# Fitting a nanobody to a DUF3299 protein

The site on our target, a DUF3299 domain-containing protein from Planctomycetota, posed a problem of mixed chemistry. Oily side chains lay among charges and exposed backbone groups, and a nanobody had to cover the former without stranding the latter.

The target: MVESPVEAPVAEAPAETPPSRLSDQTFDDIKFDIEPDAPFDRSMLTDKVRELDGERIRIRGYILPTAQQRGIKRFVLVRDNQECCFGPGAALYDCILVTMQEGETAEFSVRPVAVEGEFAIDEFVGPDGTTLAIYRLTGEAVE

The starting nanobody: EVQLVESGGGLVQAGGSLRLSCVASGIISNFLFAAWYRQPPGNERDWVATIFLKRLLQADSVKGRFTVSRDNAKNTLYLQMNSLEPEDTATYYCWDALLDIWGQGTLVTVSS

Predicted starting complex, target first:
């Protein structure tokens, strides 16, 4: 009795549907070299960060606590809820200003969340000319 | 209804202190990006101070004299004004930049 040759498995094209988001990112992916409290200039950004401008991303972080727990339209997403990123020497790249798109809101959580949406490099400059934030996200979902 | 309400204004002699409060009602404000402005009588509204996360920015005219703080448990933004001068006489307004809403104002009068 001759046993049939083992057929090589048909290599199936990777069936993986990418996540509905464009790309997964971390706060390490959006950092760059800047001295604490130095004036921001866009030339400081890495090529990696520049490539994300206008792109849909998914990024994990903490929602900065407020009095609002539900129906949150605007919030700050931060790298670590225990960092001193908001004191002297706070890094501009460690926070993202999130505005949820029309019809969407977030709920506060003490645990990290993943925010999905369109990333933008968009300076928020205070009245004295100090750059206060540089990253925005138009939030489509919070998981 | 959503609104910001300032309080704590009044008449004070030069060299004195006042603390203004701005309470959000009808909505939870986080005051993460918030500012104080003032409008002297007969003049345009001028920027006073901004609190952005935990950073304080101040107009040169109030540096060292005014401090902004917030108490999120009370849904309140504060402006501590020390060493007041007659030039500080104005109606003071709070502004939540994320929500883009203003309070109705509270009058501060500093007499010589």
């Amino acid at each position: 009795m001759v046993e049939s040759p083992v057929e090589a498995p048909v290599a199936e094209a990777p069936a993986e549907t990418p996540p509905s988001r464009l790309s997964d990112q971390t706060f390490d992916d959006i950092k760059f070299d800047i001295e604490p409290d130095a004036p921001f200039d866009r030339s400081m950004l890495t090529d990696k960060v520049r490539e994300l401008d206008g792109e849909r991303i998914r990024i994990r972080g903490y929602i900065l606590p407020t009095a609002q727990q539900r129906g949150i339209k605007r919030f700050v997403l931060v790298r670590d809820n225990q960092e001193c990123c908001f004191g002297p020497g706070a890094a501009l790249y460690d926070c993202i200003l999130v505005t949820m798109q029309e019809g969407e809101t977030a709920e506060f959580s003490v645990r990290p969340v993943a925010v999905e949406g369109e990333f933008a490099i968009d300076e928020f400059v205070g009245p004295d000319g100090t750059t206060l934030a540089i990253y925005r996200l138009t939030g489509e979902a919070v998981e | 209804e959503v609104q910001l309400v300032e309080s704590g204004g009044g008449l004070v002699q030069a060299g004195g202190s006042l603390r203004l409060s701005c309470v959000a009602s009808g909505i939870i404000s986080n005051f993460l990006f918030a500012a104080w402005y003032r409008q002297p009588p007969g003049n345009e509204r001028d920027w006073v101070a901004t609190i952005f996360l935990k950073r304080l920015l101040q107009a040169d005219s109030v540096k060292g004299r005014f401090t902004v703080s917030r108490d999120n448990a009370k849904n309140t933004l504060y402006l501590q004004m020390n060493s007041l001068e007659p030039e500080d006489t104005a109606t003071y307004y709070c502004w939540d930049a994320l929500l883009d809403i203003w309070g109705q104002g509270t009058l501060v009068t500093v007499s010589s």

All structures and binding effects here were predicted, not measured, and may be mistaken. Numbering runs sequentially along each chain, without antibody conventions. Each trial altered the best design so far, the reference, beginning with one that could not be placed reliably on the target.

## Trial 1: N30G and F52Y

With N30G in CDR1 and F52Y in CDR2, binding probably stayed about the same. Gly30 grazed the target's Thr66 and Tyr52 met its Leu132, but there was no reliable earlier placement for comparison. We kept neither replacement.

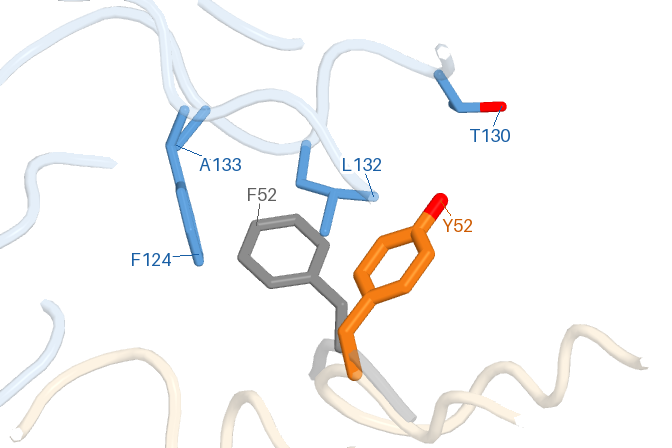
F52Y near the target's Phe124, Thr130, Leu132 and Ala133, with the old side chain gray, the new one orange and target residues blue. Here and below, any dashes link polar atoms that lie close in one sampled model; the description keeps to bonds found in a majority of the models.

## Trial 2: I28S and L32P

The CDR1 variant I28S/L32P showed a large gain in predicted affinity and became the reference. Pro32 rested against the target's Leu64 and Thr66, while Ser28 only brushed its Thr66 and Ala67. Proline restricts the backbone and may have shaped the loop to fit, although the pair's contributions could not be separated.

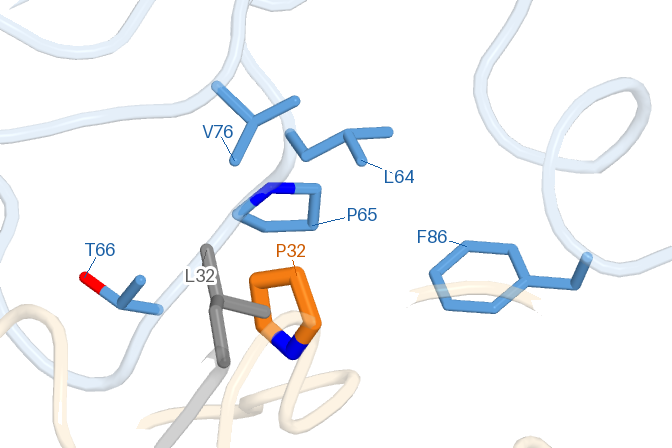
L32P beside the target's Leu64, Pro65 and Thr66.

## Trial 3: P32L and L53V

Our calculations indicated that P32L with L53V strongly disfavored complex formation. Pro32 had touched the target's Leu64 and Thr66, and Leu53, in CDR2, its Val76, Cys85, Phe86 and Cys95. Now the binder had no dependable placement. A looser loop, a shorter side chain or both could explain that, and the reference stood.

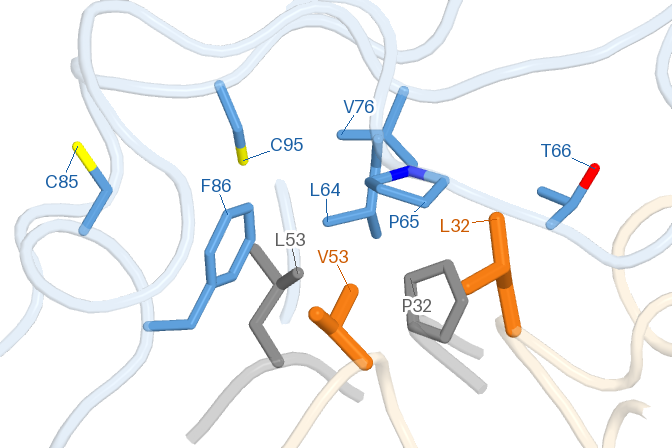
L53V and P32L with the target's Leu64, Thr66, Val76, Cys85, Phe86 and Cys95.

## Trial 4: L53I

L53I was a predicted gain for binding, and we carried it forward. Ile53 exchanged the target's Val76 and Phe86 for Leu64, keeping Cys85 and Cys95. The binder's Phe52 also reached target Cys95, and its Trp47 reached Asp128, though its Lys54 lost a salt bridge to Asp37. Branching nearer the backbone perhaps suited this nonpolar patch.

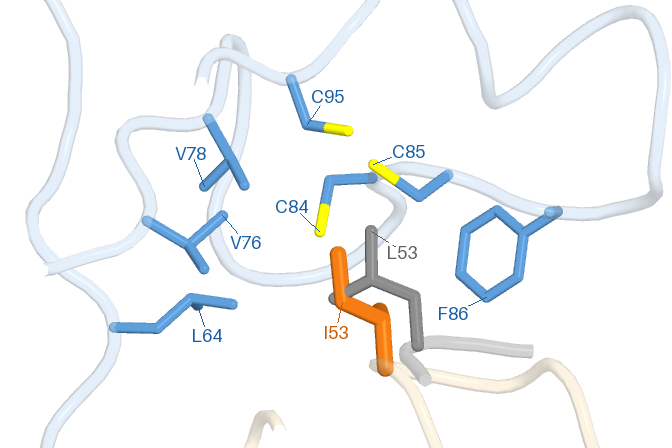
L53I among the target's Leu64, Val76, Cys85, Phe86 and Cys95.

## Trial 5: R55K and A97E

The binder was altered by R55K in CDR2 and A97E in CDR3. Its modelled grip tightened, giving a new reference. Glu97 kept alanine's backbone hydrogen bond to the target's Arg74 and added a salt bridge to it. Lys55 hydrogen-bonded to the backbone of target Leu132, where arginine had used Pro88. The binder's Phe33 also gained target Leu97 and Leu132. Charge pairing plausibly helped, but neither replacement was tested alone.

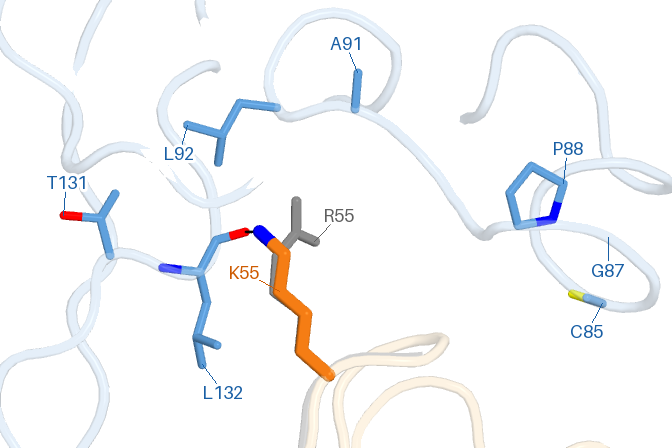
R55K near the target's Pro88 and Leu132.

## Trial 6: S29T and L98F

We annotated S29T with L98F as affinity-reducing in the model, and kept neither. In CDR1, Thr29 added a hydrogen bond to the target's Pro65 backbone. In CDR3, Phe98 held target Arg74, Phe75 and Val76 as leucine had, but traded Thr66 for Leu97. The ring may have crowded its neighbors, since the binder's Phe33 lost target Leu97 and its Phe52 lost Val76.

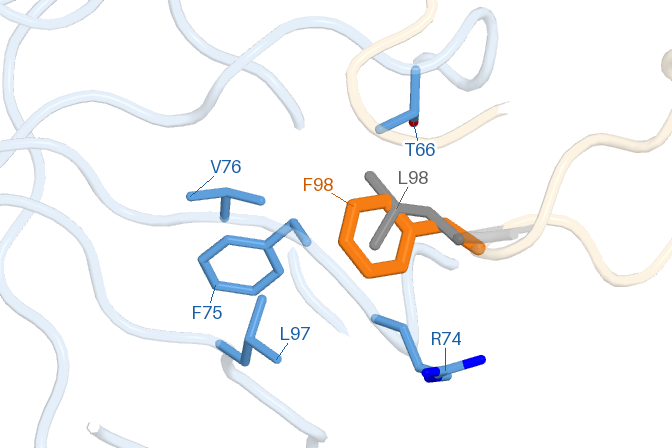
L98F against the target's Thr66, Arg74, Phe75, Val76 and Leu97.

## Trial 7: S28Y

For the S28Y variant, binding probably persisted unchanged, and the reference remained. Serine had skimmed the target's Thr66 and Ala67, whereas tyrosine leaned on Pro65. The binder's Ile27 gained a backbone hydrogen bond to target Ala67, while its Lys55 lost the one to Leu132. Position 28 seemed to accept bulk without rewarding it.

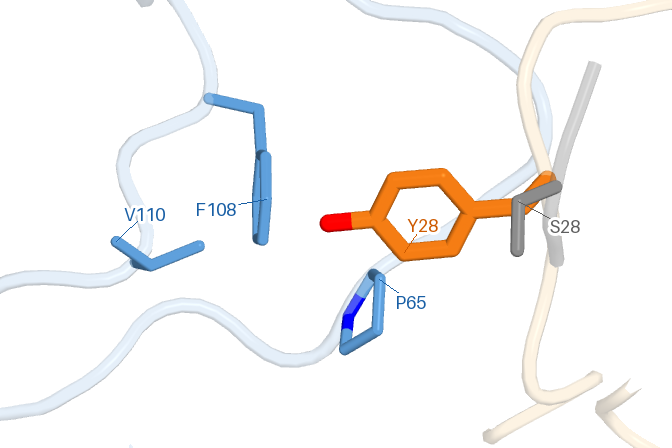
S28Y near the target's Pro65, Phe108 and Val110.

## Trial 8: N30F and L57F

Variant N30F/L57F showed a large loss in computed affinity and was dropped. Phe30 touched the target's Pro65 and Cys85 but lacked Asn30's backbone hydrogen bond to Pro65. In CDR2, Phe57 met target Asp128, Thr130 and Leu132 just as leucine had, while nearby Lys55 of the binder lost hold of Leu132. Either ring might have displaced its loop.

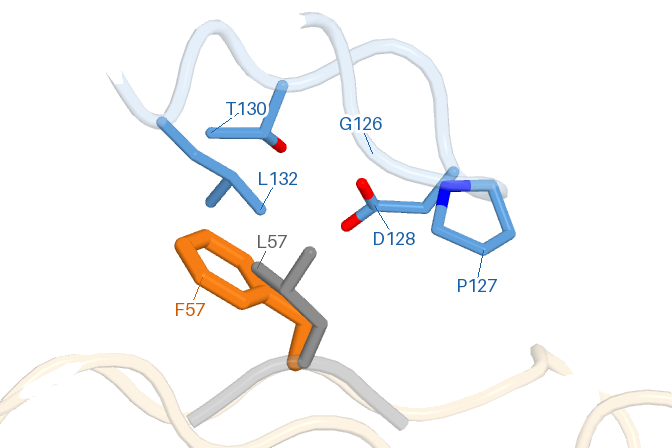
L57F alongside the target's Asp128, Thr130 and Leu132.

## Trial 9: F52M

Our calculations indicated that F52M strongly disfavored the complex, so phenylalanine stayed. Its ring had spanned the target's Val76, Cys95, Leu97 and Leu132, of which methionine retained only Leu132. Being hydrophobic was apparently not enough: a slim, flexible chain seemed unable to cover this surface as a broad ring did.

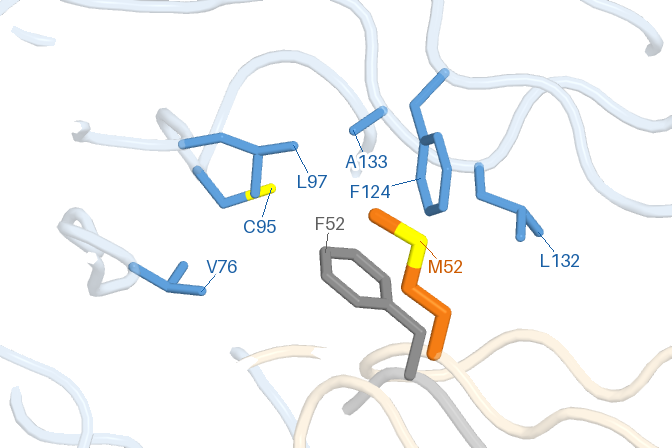
F52M among the target's Val76, Cys95, Leu97 and Leu132.

## Trial 10: S28R and L57F

S28R with L57F was a large predicted loss for binding, and was set aside. Arg28 remained as peripheral as serine, and Phe57 kept leucine's partners, yet the binder's Phe33, Phe52 and Ile53 lost target Leu97, Val76 and Cys84, respectively. Sharing L57F with trial 8 made that replacement the suspect, though its own contacts offered no explanation.

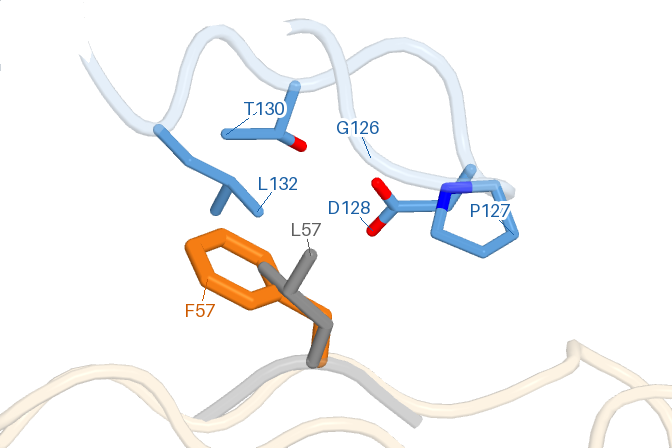
L57F by the target's Pro127, Asp128, Thr130 and Leu132.

## Trial 11: S28W and P32V

The binder was altered by S28W and P32V. Its predicted grip loosened, and the reference held. Trp28 reached the target's Gln69 and made a backbone hydrogen bond with Ala67. Val32 kept target Leu64 but exchanged Pro65 and Thr66 for Val76, and the binder's Asn30 lost its backbone bond to Pro65. Without proline, CDR1 may have slipped, although tryptophan could have contributed.

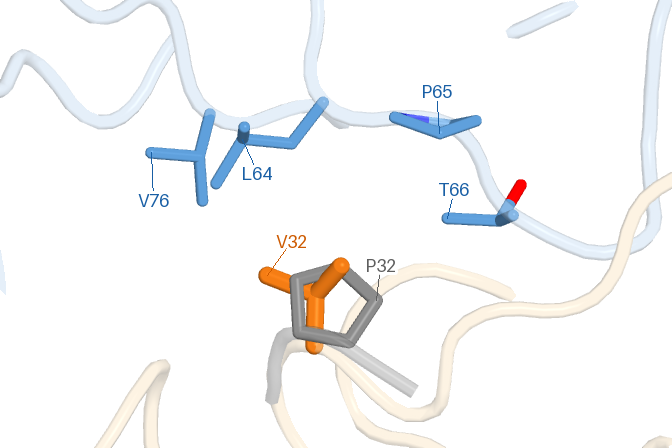
P32V with the target's Leu64, Pro65, Thr66 and Val76.

## Trial 12: N30L and P32R

The computed annotation for N30L with P32R was strongly affinity-reducing, and neither was retained. Leu30 left the target's Pro65 for Thr66 and Ala67, both of which the binder's Ser29 lost. Arg32 hydrogen-bonded to the target's Pro65 backbone and kept Leu64, but gave up Thr66. The loop appeared to have shifted, perhaps with an awkward charge beside a nonpolar surface.

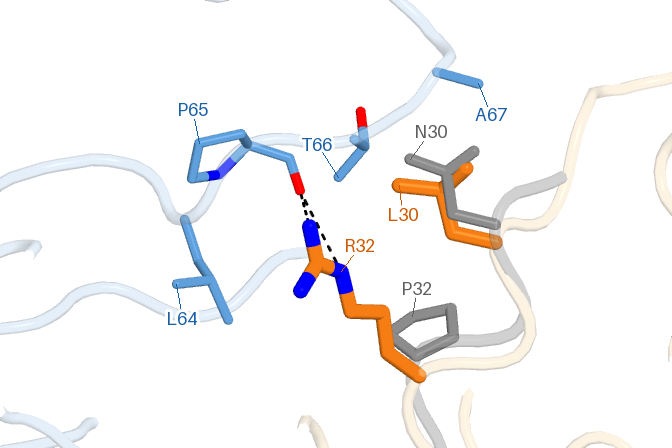
P32R and N30L near the target's Leu64, Pro65, Thr66 and Ala67, with the old binder laid onto the new pose.

## Trial 13: S28P and I53L

For the S28P/I53L variant, binding probably changed little, leaving the reference in place. Pro28 made only glancing contact with the target's Pro65 and Thr66. Leu53 left target Leu64 and Cys84 and returned to Val76, Cys85, Phe86 and Cys95. Isoleucine's earlier advantage may therefore have depended on its surroundings, or been offset by Pro28.

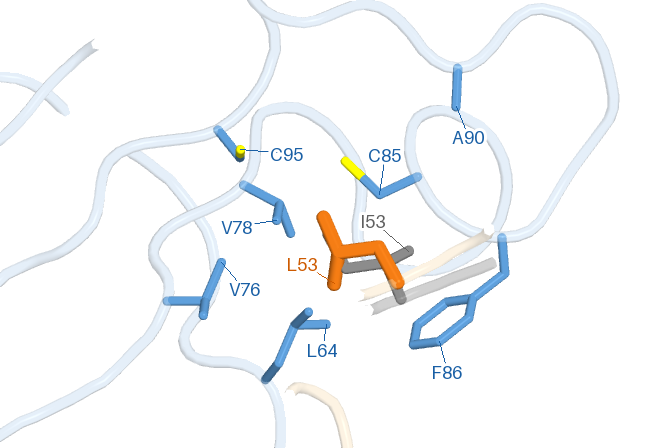
I53L among the target's Leu64, Val76, Cys85, Phe86 and Cys95.

## Trial 14: N30R and L99F

Variant N30R/L99F showed a steep fall in predicted affinity and was discarded. Arg30 hardly reached the target's Pro65, and the backbone hydrogen bond disappeared. In CDR3, Phe99 kept leucine's contacts with target Thr66 and Gln68, while the binder's Phe33 and Phe52 changed partners. Losing the CDR1 anchor may have mattered, but the added ring could not be excluded.

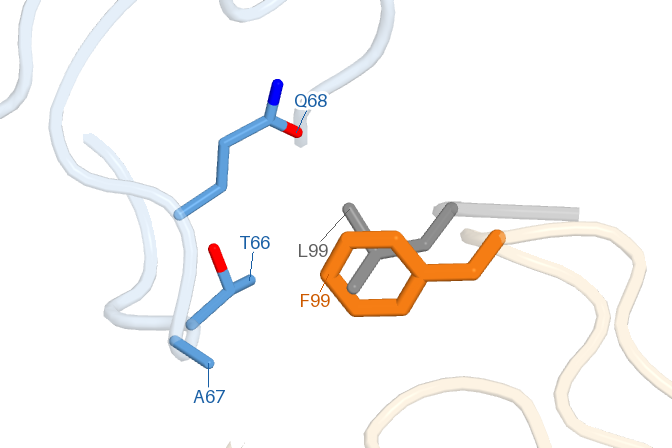
L99F next to the target's Thr66, Ala67 and Gln68.

## Trial 15: L99A

Our calculations indicated that L99A disfavored complex formation, so leucine stayed. It had lain against the target's Thr66 and Gln68, which alanine scarcely reached, and the binder's Val2 also lost Gln68. Even these polar residues offer carbon surfaces, and a methyl group was probably too short to cover them.

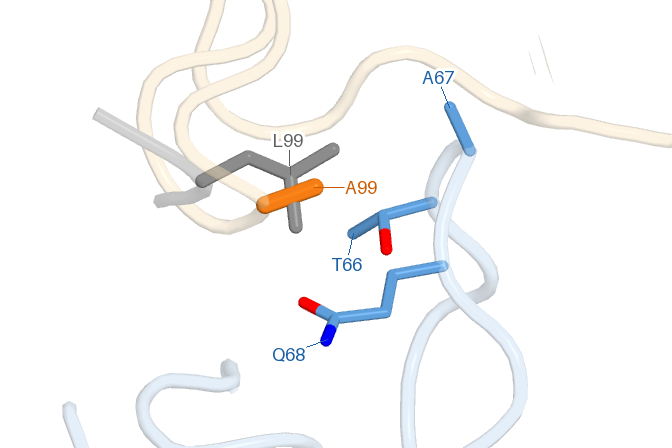
L99A facing the target's Thr66, Ala67 and Gln68.

## What this target asked of a binder

The best design came from trial 5 and carried I28S, L32P, L53I, R55K and A97E. It was predicted to bind far better than the start, with a confidently modelled interface.

Its sequence: EVQLVESGGGLVQAGGSLRLSCVASGISSNFPFAAWYRQPPGNERDWVATIFIKKLLQADSVKGRFTVSRDNAKNTLYLQMNSLEPEDTATYYCWDELLDIWGQGTLVTVSS

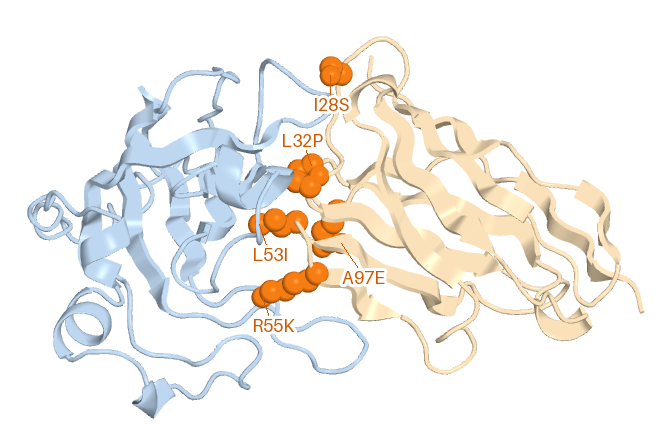
The whole final complex, with the target pale blue, the binder pale orange and side chains differing from the start as orange spheres.

The predictions favored a hydrophobic center, with the binder's Phe52 across target Val76, Cys95, Leu97 and Leu132, supported by Phe33 and by isoleucine, or possibly leucine, at 53. In CDR1 they favored Pro32 against target Leu64 to Thr66, and Asn30 with its backbone bonded to Pro65. Position 28 appeared tolerant.

Around that center, the favored binder offered Glu97 to target Arg74, Lys55 to the Leu132 backbone, and leucines at 57, 98 and 99. The clearest things to avoid were methionine at 52 and alanine at 99, each a predicted loss on its own. Evidence from paired replacements also argued, less firmly, against removing Pro32, enlarging Asn30 or swapping those leucines for phenylalanine.